Binding a strand of a bacterial DUF7723 protein

The binder covered a short β-strand of its target, a bacterial DUF7723 domain-containing protein, together with the adjoining loop residues and helical surface on either side. Such a site offers backbone groups for hydrogen bonding and side chains to pack against. Every structure and binding outcome described here was computed rather than measured.

Target sequence: MPDLKKISDEADMIVCGFAYKKQSDGVHIFNLNNESGAAVISADGSLIETNMDDIEFSIAQKHYLENAKYMEA

Starting 75-residue minibinder: DLRRFFRDALRRGYLLELVEAKRAGRTAVVILPRPLSGDTPPDRQVIPDATDEQVREVRRRYEDFQRRLAAKLSQ

This is the structural model for those sequences.
Amino acid sequence: MPDLKKISDEADMIVCGFAYKKQSDGVHIFNLNNESGAAVISADGSLIETNMDDIEFSIAQKHYLENAKYMEA
Amino acid sequence: DLRRFFRDALRRGYLLELVEAKRAGRTAVVILPRPLSGDTPPDRQVIPDATDEQVREVRRRYEDFQRRLAAKLSQ
């Protein structure tokens, strides 16, 4: 069972319950709403891997692309 | 005033997106309105250095807003 507090606390950004964290292999996404959806995308939003269905990932990706500016240092 | 902002968003029928961005131990909270009807939405609301208490309060208000908006749209 994932540690939701740790994921939330360590996220660089949370959008509508989707947590985003920059890592060396891409941006890692976890869906805090369903506590199970996960993905890795490249910085430009391209999918690397996911267990999400197409609708869930499309939402997570859209939130990332619209809000990526808030992750830039 | 955040209370007024959420009330007006619900009345006008705007979708809201809640963004929490963390940098160097600081949390910025951004509340982004999206139109449902084509009306021009108000400007976003920003808390640039939110305390944990402010984050919890905004999350609570956002969840309440989402519930009430869903009920309104189901009519």

The binder's first strand paired with the target, its L18, E20 and K22 making backbone hydrogen bonds with target C16, I14 and D12. Binder V19 lay against target M13, V15 and Y70, and binder A21, V30 and R44 also met that tyrosine. Each variant was made from the best design so far, called the baseline, and compared with it.

E17V with Y62L improved predicted binding. On the first strand, valine kept the glutamate's contact with target C16 while removing a negative charge near target E66, which plausibly relieved repulsion. On the second helix, position 62 lost its marginal contact with C16, and R59 lost a hydrogen bond to target S8. Neither replacement was tested alone, and both entered the baseline.

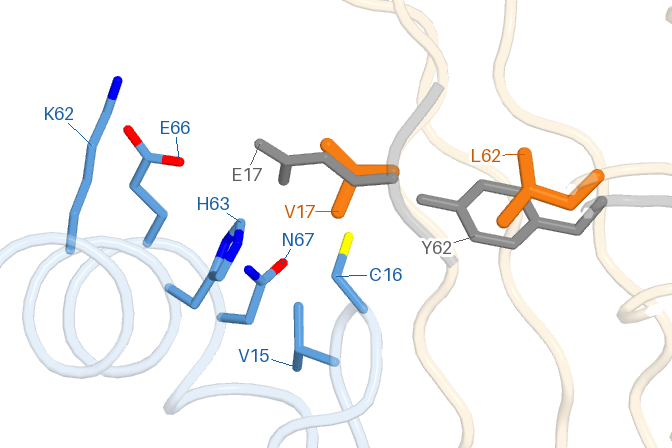
E17V and Y62L near target C16 and E66, with old side chains gray, new ones orange and target residues blue. Here and below, any dashes link polar atoms that lie close in one sampled model; a bond that most other predictions lack is treated as absent in the text.

Against the target, V30A with L32F made for a far worse predicted binder. Both sat on the second strand, where V30 had rested against target Y70 and L32 had grazed target N67 and Y70. The variant could not be placed reliably, so lost packing from alanine and crowding by phenylalanine remained conjectures.

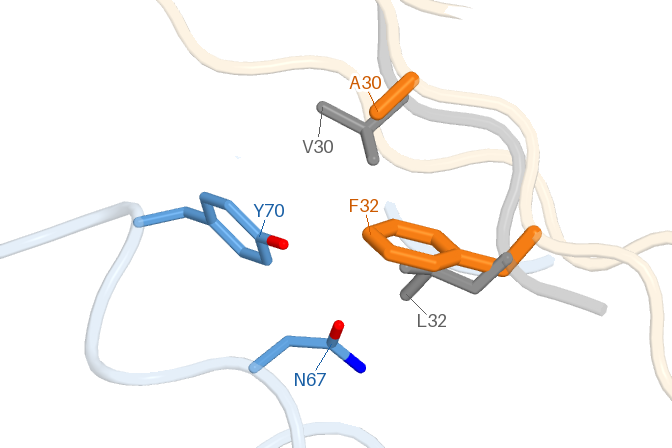
V30A and L32F beside target N67 and Y70.

With L18M and E20Y, modelled binding deteriorated sharply versus the baseline. Both original residues had paired with the target backbone, and E20 had also lain against target I14. No dependable complex emerged. Methionine and tyrosine can make the same backbone bonds, which suggested that side chains mattered here too.

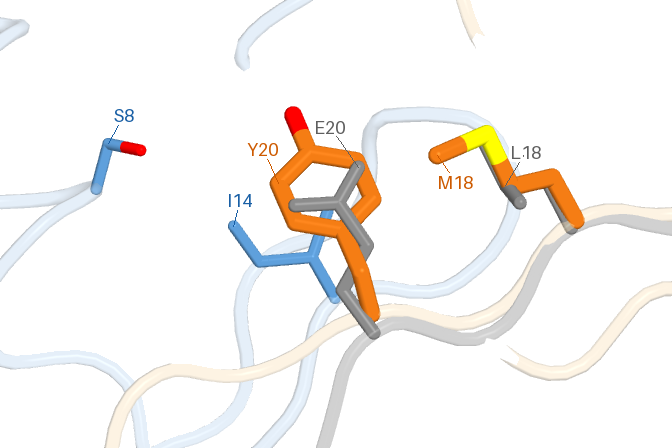
L18M and E20Y laid onto the baseline pose, with target S8 and I14.

Benchmarked against the baseline, the variant with E20D and L32F ranked far lower for predicted binding, and its position was uncertain. Aspartate kept the charge but shortened the side chain that had reached target I14. The phenylalanine, replacing a leucine near target Y70, could equally have been responsible.

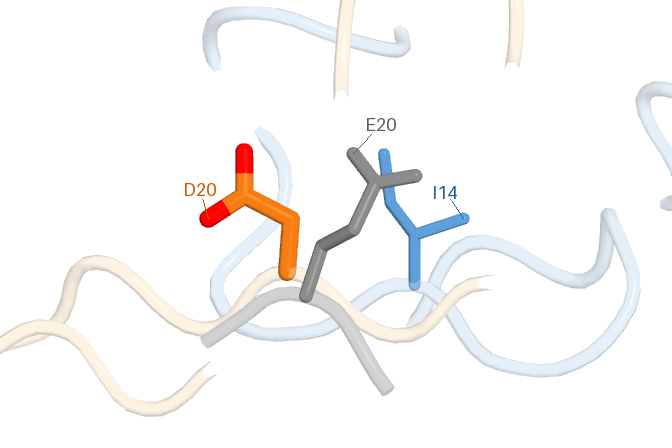
E20D beside target I14.

The replacements K22R and L62W enhanced predicted affinity. Binder K22 had donated hydrogen bonds to the backbone of target S8 and D9. Arginine, with its broader array of donors, reached S8 and A11 and kept the backbone pairing with D12. Tryptophan extended from the second helix to target C16, where leucine had made no lasting contact. Either could have supplied the gain, and both were carried forward.

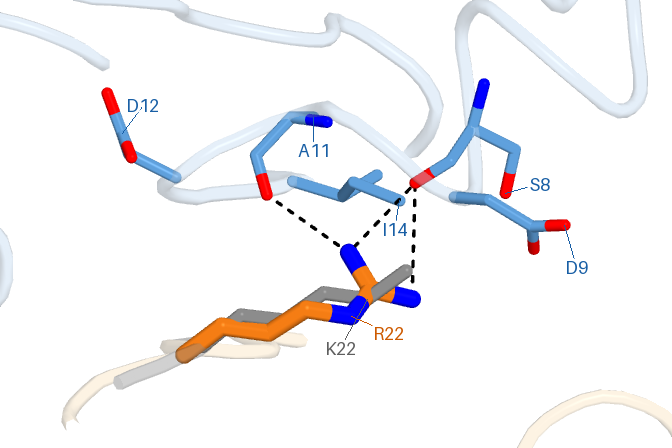
K22R among target S8, D9, A11 and D12.

The variant with L16W and R22G was predicted to bind far more weakly than the baseline, with no settled arrangement on the target. Glycine removed the side chain that had bonded to target S8 and A11 and may have loosened the first strand. Tryptophan added bulk where binder L16 had only brushed target C16.

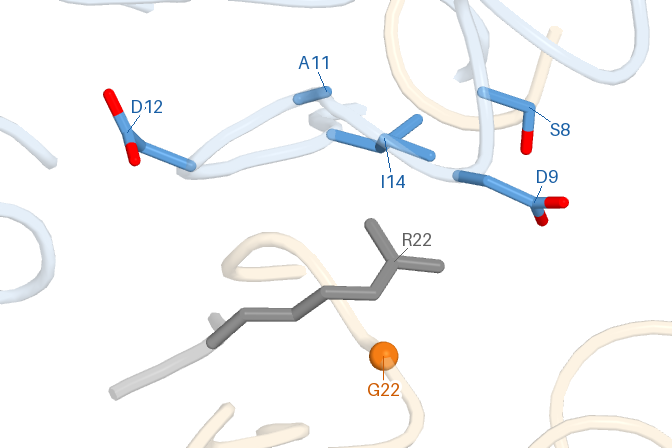
R22G laid onto the baseline pose, near target S8, A11 and D12.

L18P with R34M greatly weakened predicted binding. Proline lacks an amide hydrogen and fits strands poorly, so it probably disturbed the pairing with target C16. Methionine could not preserve the second strand's salt bridge to target E66, although it removed a positive charge near target K62. No reliable structure distinguished these effects.

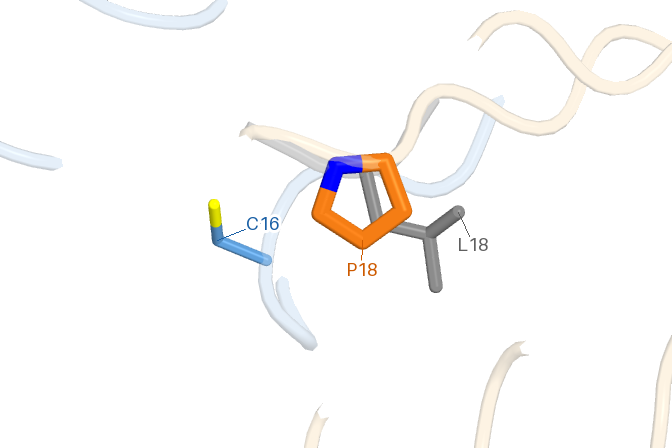
L18P beside target C16.

V17D with V55A made for a worse binder in the prediction. Aspartate still touched target C16 but restored negative charge near target E66, and binder E20 lost its packing against target I14. Position 55, on the second helix, had no persistent contact before or after, making the aspartate the likelier cause.

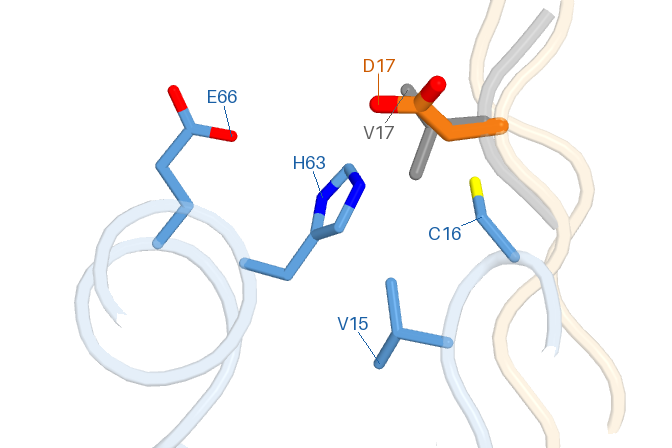
V17D near target C16 and E66.

With L16S and R44F, computed binding fell far below the baseline, leaving no trustworthy complex. The binder's loop residue R44 had formed a hydrogen bond with target Y70, which a phenylalanine side chain cannot make. Serine also removed a hydrophobic group from the fringe of the interface near target C16.

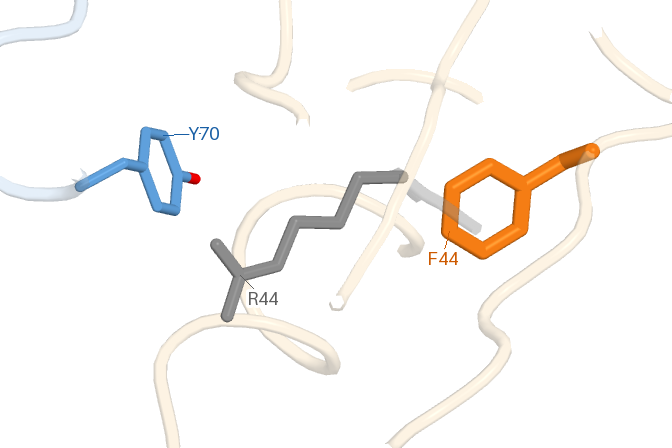
R44F laid onto the baseline pose, beside target Y70.

The variant with V17E and E20Q ranked far below the baseline for predicted binding. Glutamate kept the contact with target C16 but again brought like charge near target E66. Glutamine preserved both the backbone bond and the packing with target I14. Repulsion fitted the direction of the change, but the contacts did not explain its size.

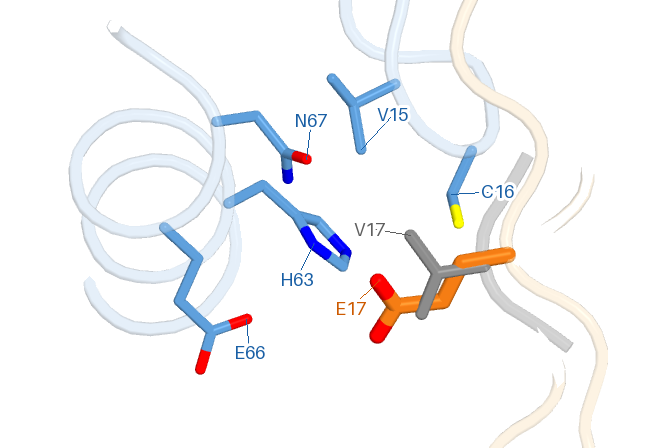
V17E near target C16, H63 and E66.

The replacements V19N and R59S greatly reduced expected affinity, and the binder's placement became unclear. V19 had occupied the hydrophobic patch formed by target M13, V15 and Y70, where a polar amide would probably be costly to bury. Binder R59 had only skimmed target S8 and I14, although its replacement might also have contributed.

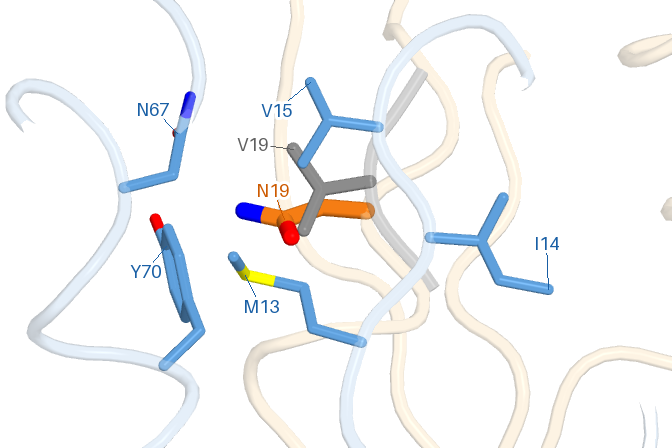
V19N laid onto the baseline pose, among target M13, V15 and Y70.

The variant with A28L, T40D and P41V was predicted to bind more tightly than the baseline. On the second strand, leucine reached target Y70, whereas alanine had made no stable contact. Loop positions 40 and 41 had no regular contact in either form. Added packing around the tyrosine was the simplest explanation, though an indirect loop effect remained possible. All three replacements joined the baseline.

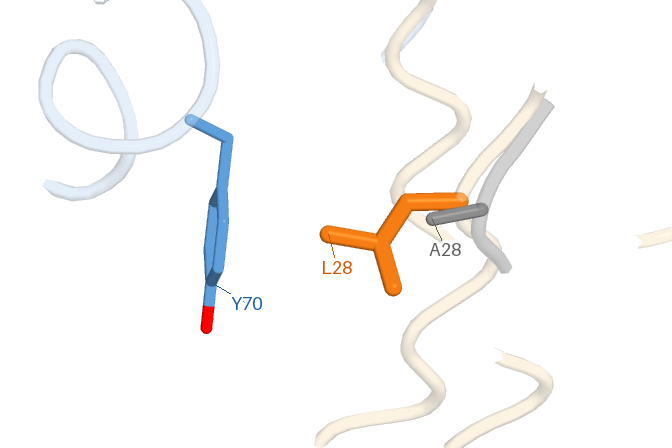
A28L beside target Y70.

L16F with R22K weakened modelled binding severely. Binder R22 had bonded to target S8 and A11 and by now also rested on target D9. Lysine kept the charge with fewer donors, while phenylalanine enlarged a peripheral residue near target C16. Without a credible complex, the new contacts were unknown.

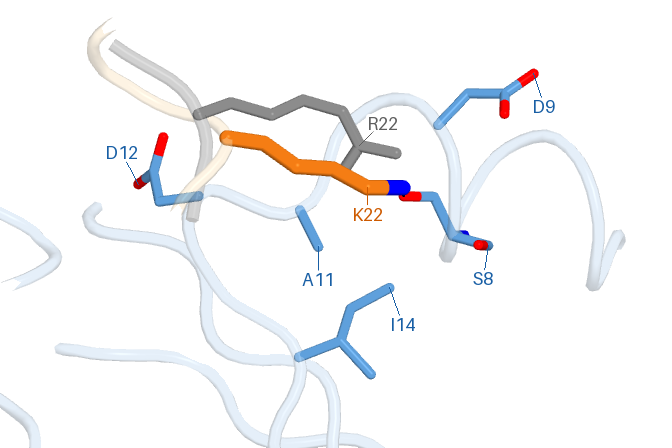
R22K near target S8, D9 and A11.

Against the target, L18W with V30L made for a much poorer predicted binder, with no well-defined pose. Both enlarged hydrophobic residues, one paired with target C16 and the other lying against target Y70. Leucine also lacks the β-branching that suits valine to strands, so shape may have mattered more than added surface.

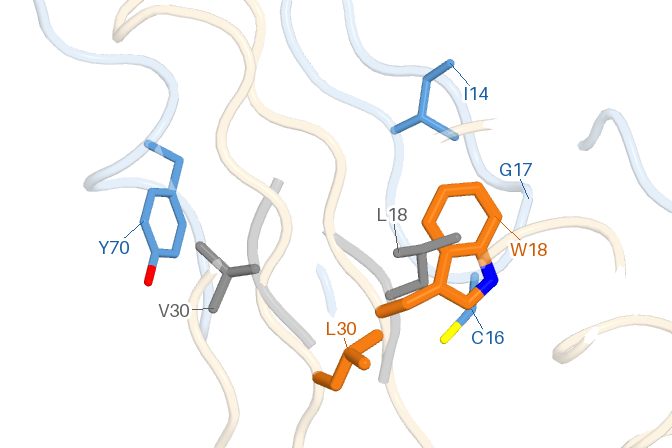
L18W and V30L with target I14, C16 and Y70.

With E20Y, R22K and L32F, predicted binding deteriorated steeply and the complex was unresolved. These altered the binder's side chains at target I14, at target S8 and A11, and near target Y70, respectively. Each had appeared in an earlier unfavorable combination, but none alone.

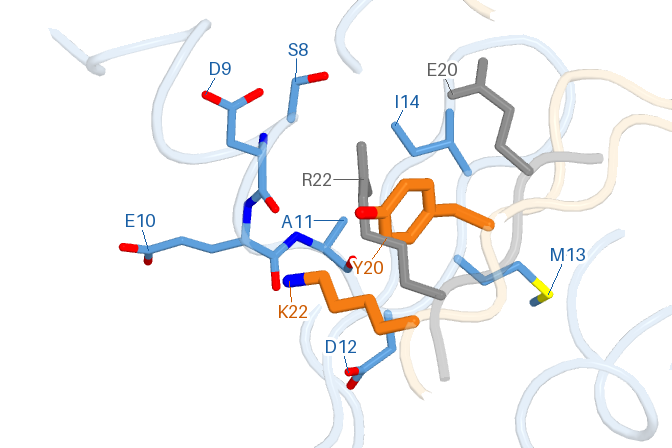
E20Y and R22K laid onto the baseline pose, with target S8, A11, D12 and I14.

Compared with the baseline, the variant with L18S, V19Y and E20L ranked far lower for computed binding. It changed three consecutive residues facing target M13 through C16 and could not be positioned with confidence. Tyrosine may have overfilled the valine's space, while its neighbors exchanged polar and nonpolar character.

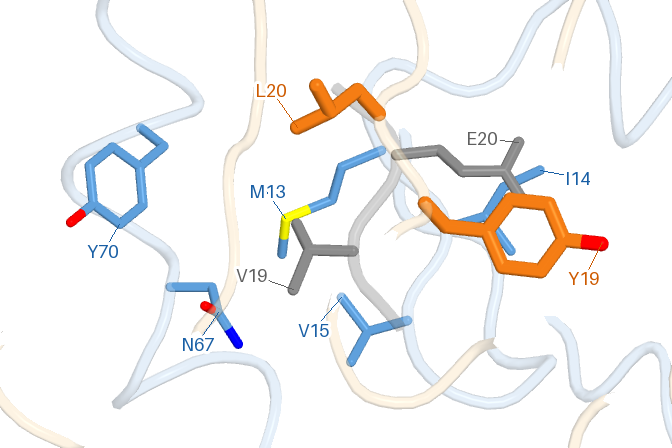
V19Y and E20L with target M13, I14, V15 and Y70.

The replacements V17R and R22K sharply reduced predicted affinity. Arginine at 17 still touched target C16 but gained no salt bridge to target E66. Lysine retained the contacts with target D9 and D12, but its side chain bonded to the backbone of D9 instead of S8 and A11. This fitted a preference for arginine at 22 without isolating it.

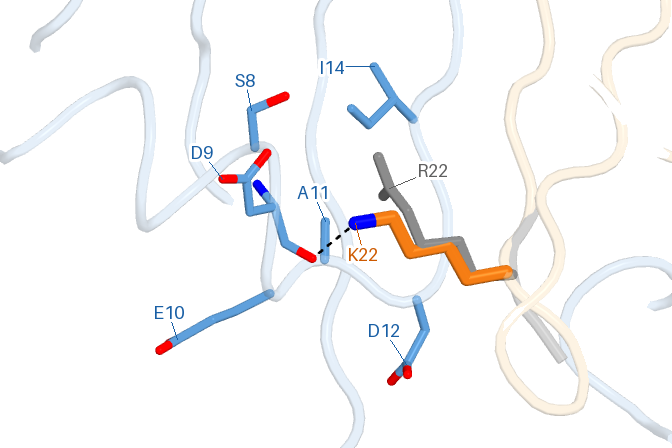
R22K among target S8, D9, A11 and D12.

The variant with R22M and V30R was expected to bind far more weakly than the baseline, and yielded no convincing complex. Methionine could not supply the side-chain hydrogen bonds to target S8 and A11, while arginine put a long, charged group where compact valine had met target Y70.

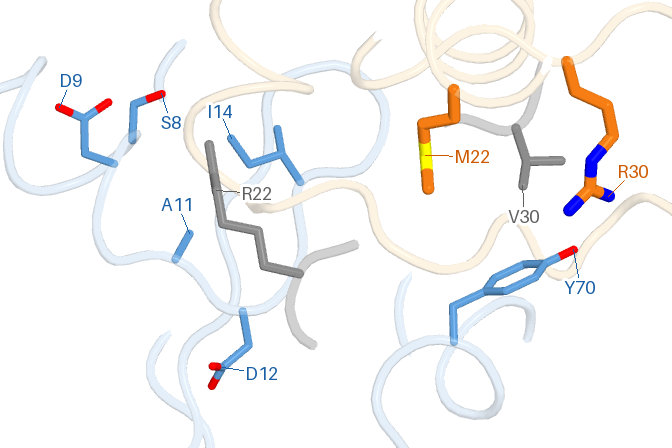
R22M and V30R laid onto the baseline pose, with target S8, A11 and Y70.

The best design carried E17V, K22R, A28L, T40D, P41V and Y62W relative to the start. It was predicted to bind far better, with a confidently modelled interface that again included the hydrogen bond from binder R59 to target S8.

Final sequence: DLRRFFRDALRRGYLLVLVEARRAGRTLVVILPRPLSGDDVPDRQVIPDATDEQVREVRRRWEDFQRRLAAKLSQ

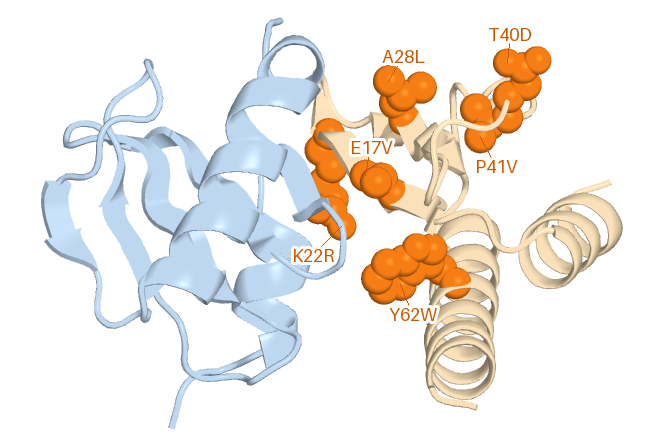
The final complex, with the target pale blue, the binder pale orange and side chains that differ from the start as orange spheres.

The predictions favored a binder strand paired through L18, E20 and R22 with target C16, I14 and D12, with compact V19 on the hydrophobic patch and arginine at 22 reaching the backbone of target S8 and A11. They favored surrounding target Y70 with the binder's nonpolar A21, L28 and V30 and a hydrogen bond from R44, and covering target C16 with neutral V17 and aromatic W62. They disfavored variants with charge at binder position 17, proline or glycine in the pairing strand, polar or bulky residues at 19, phenylalanine at 32, or replacements of L16, L18, E20 or V30. Because replacements always came in groups, each preference for a single position remained an inference.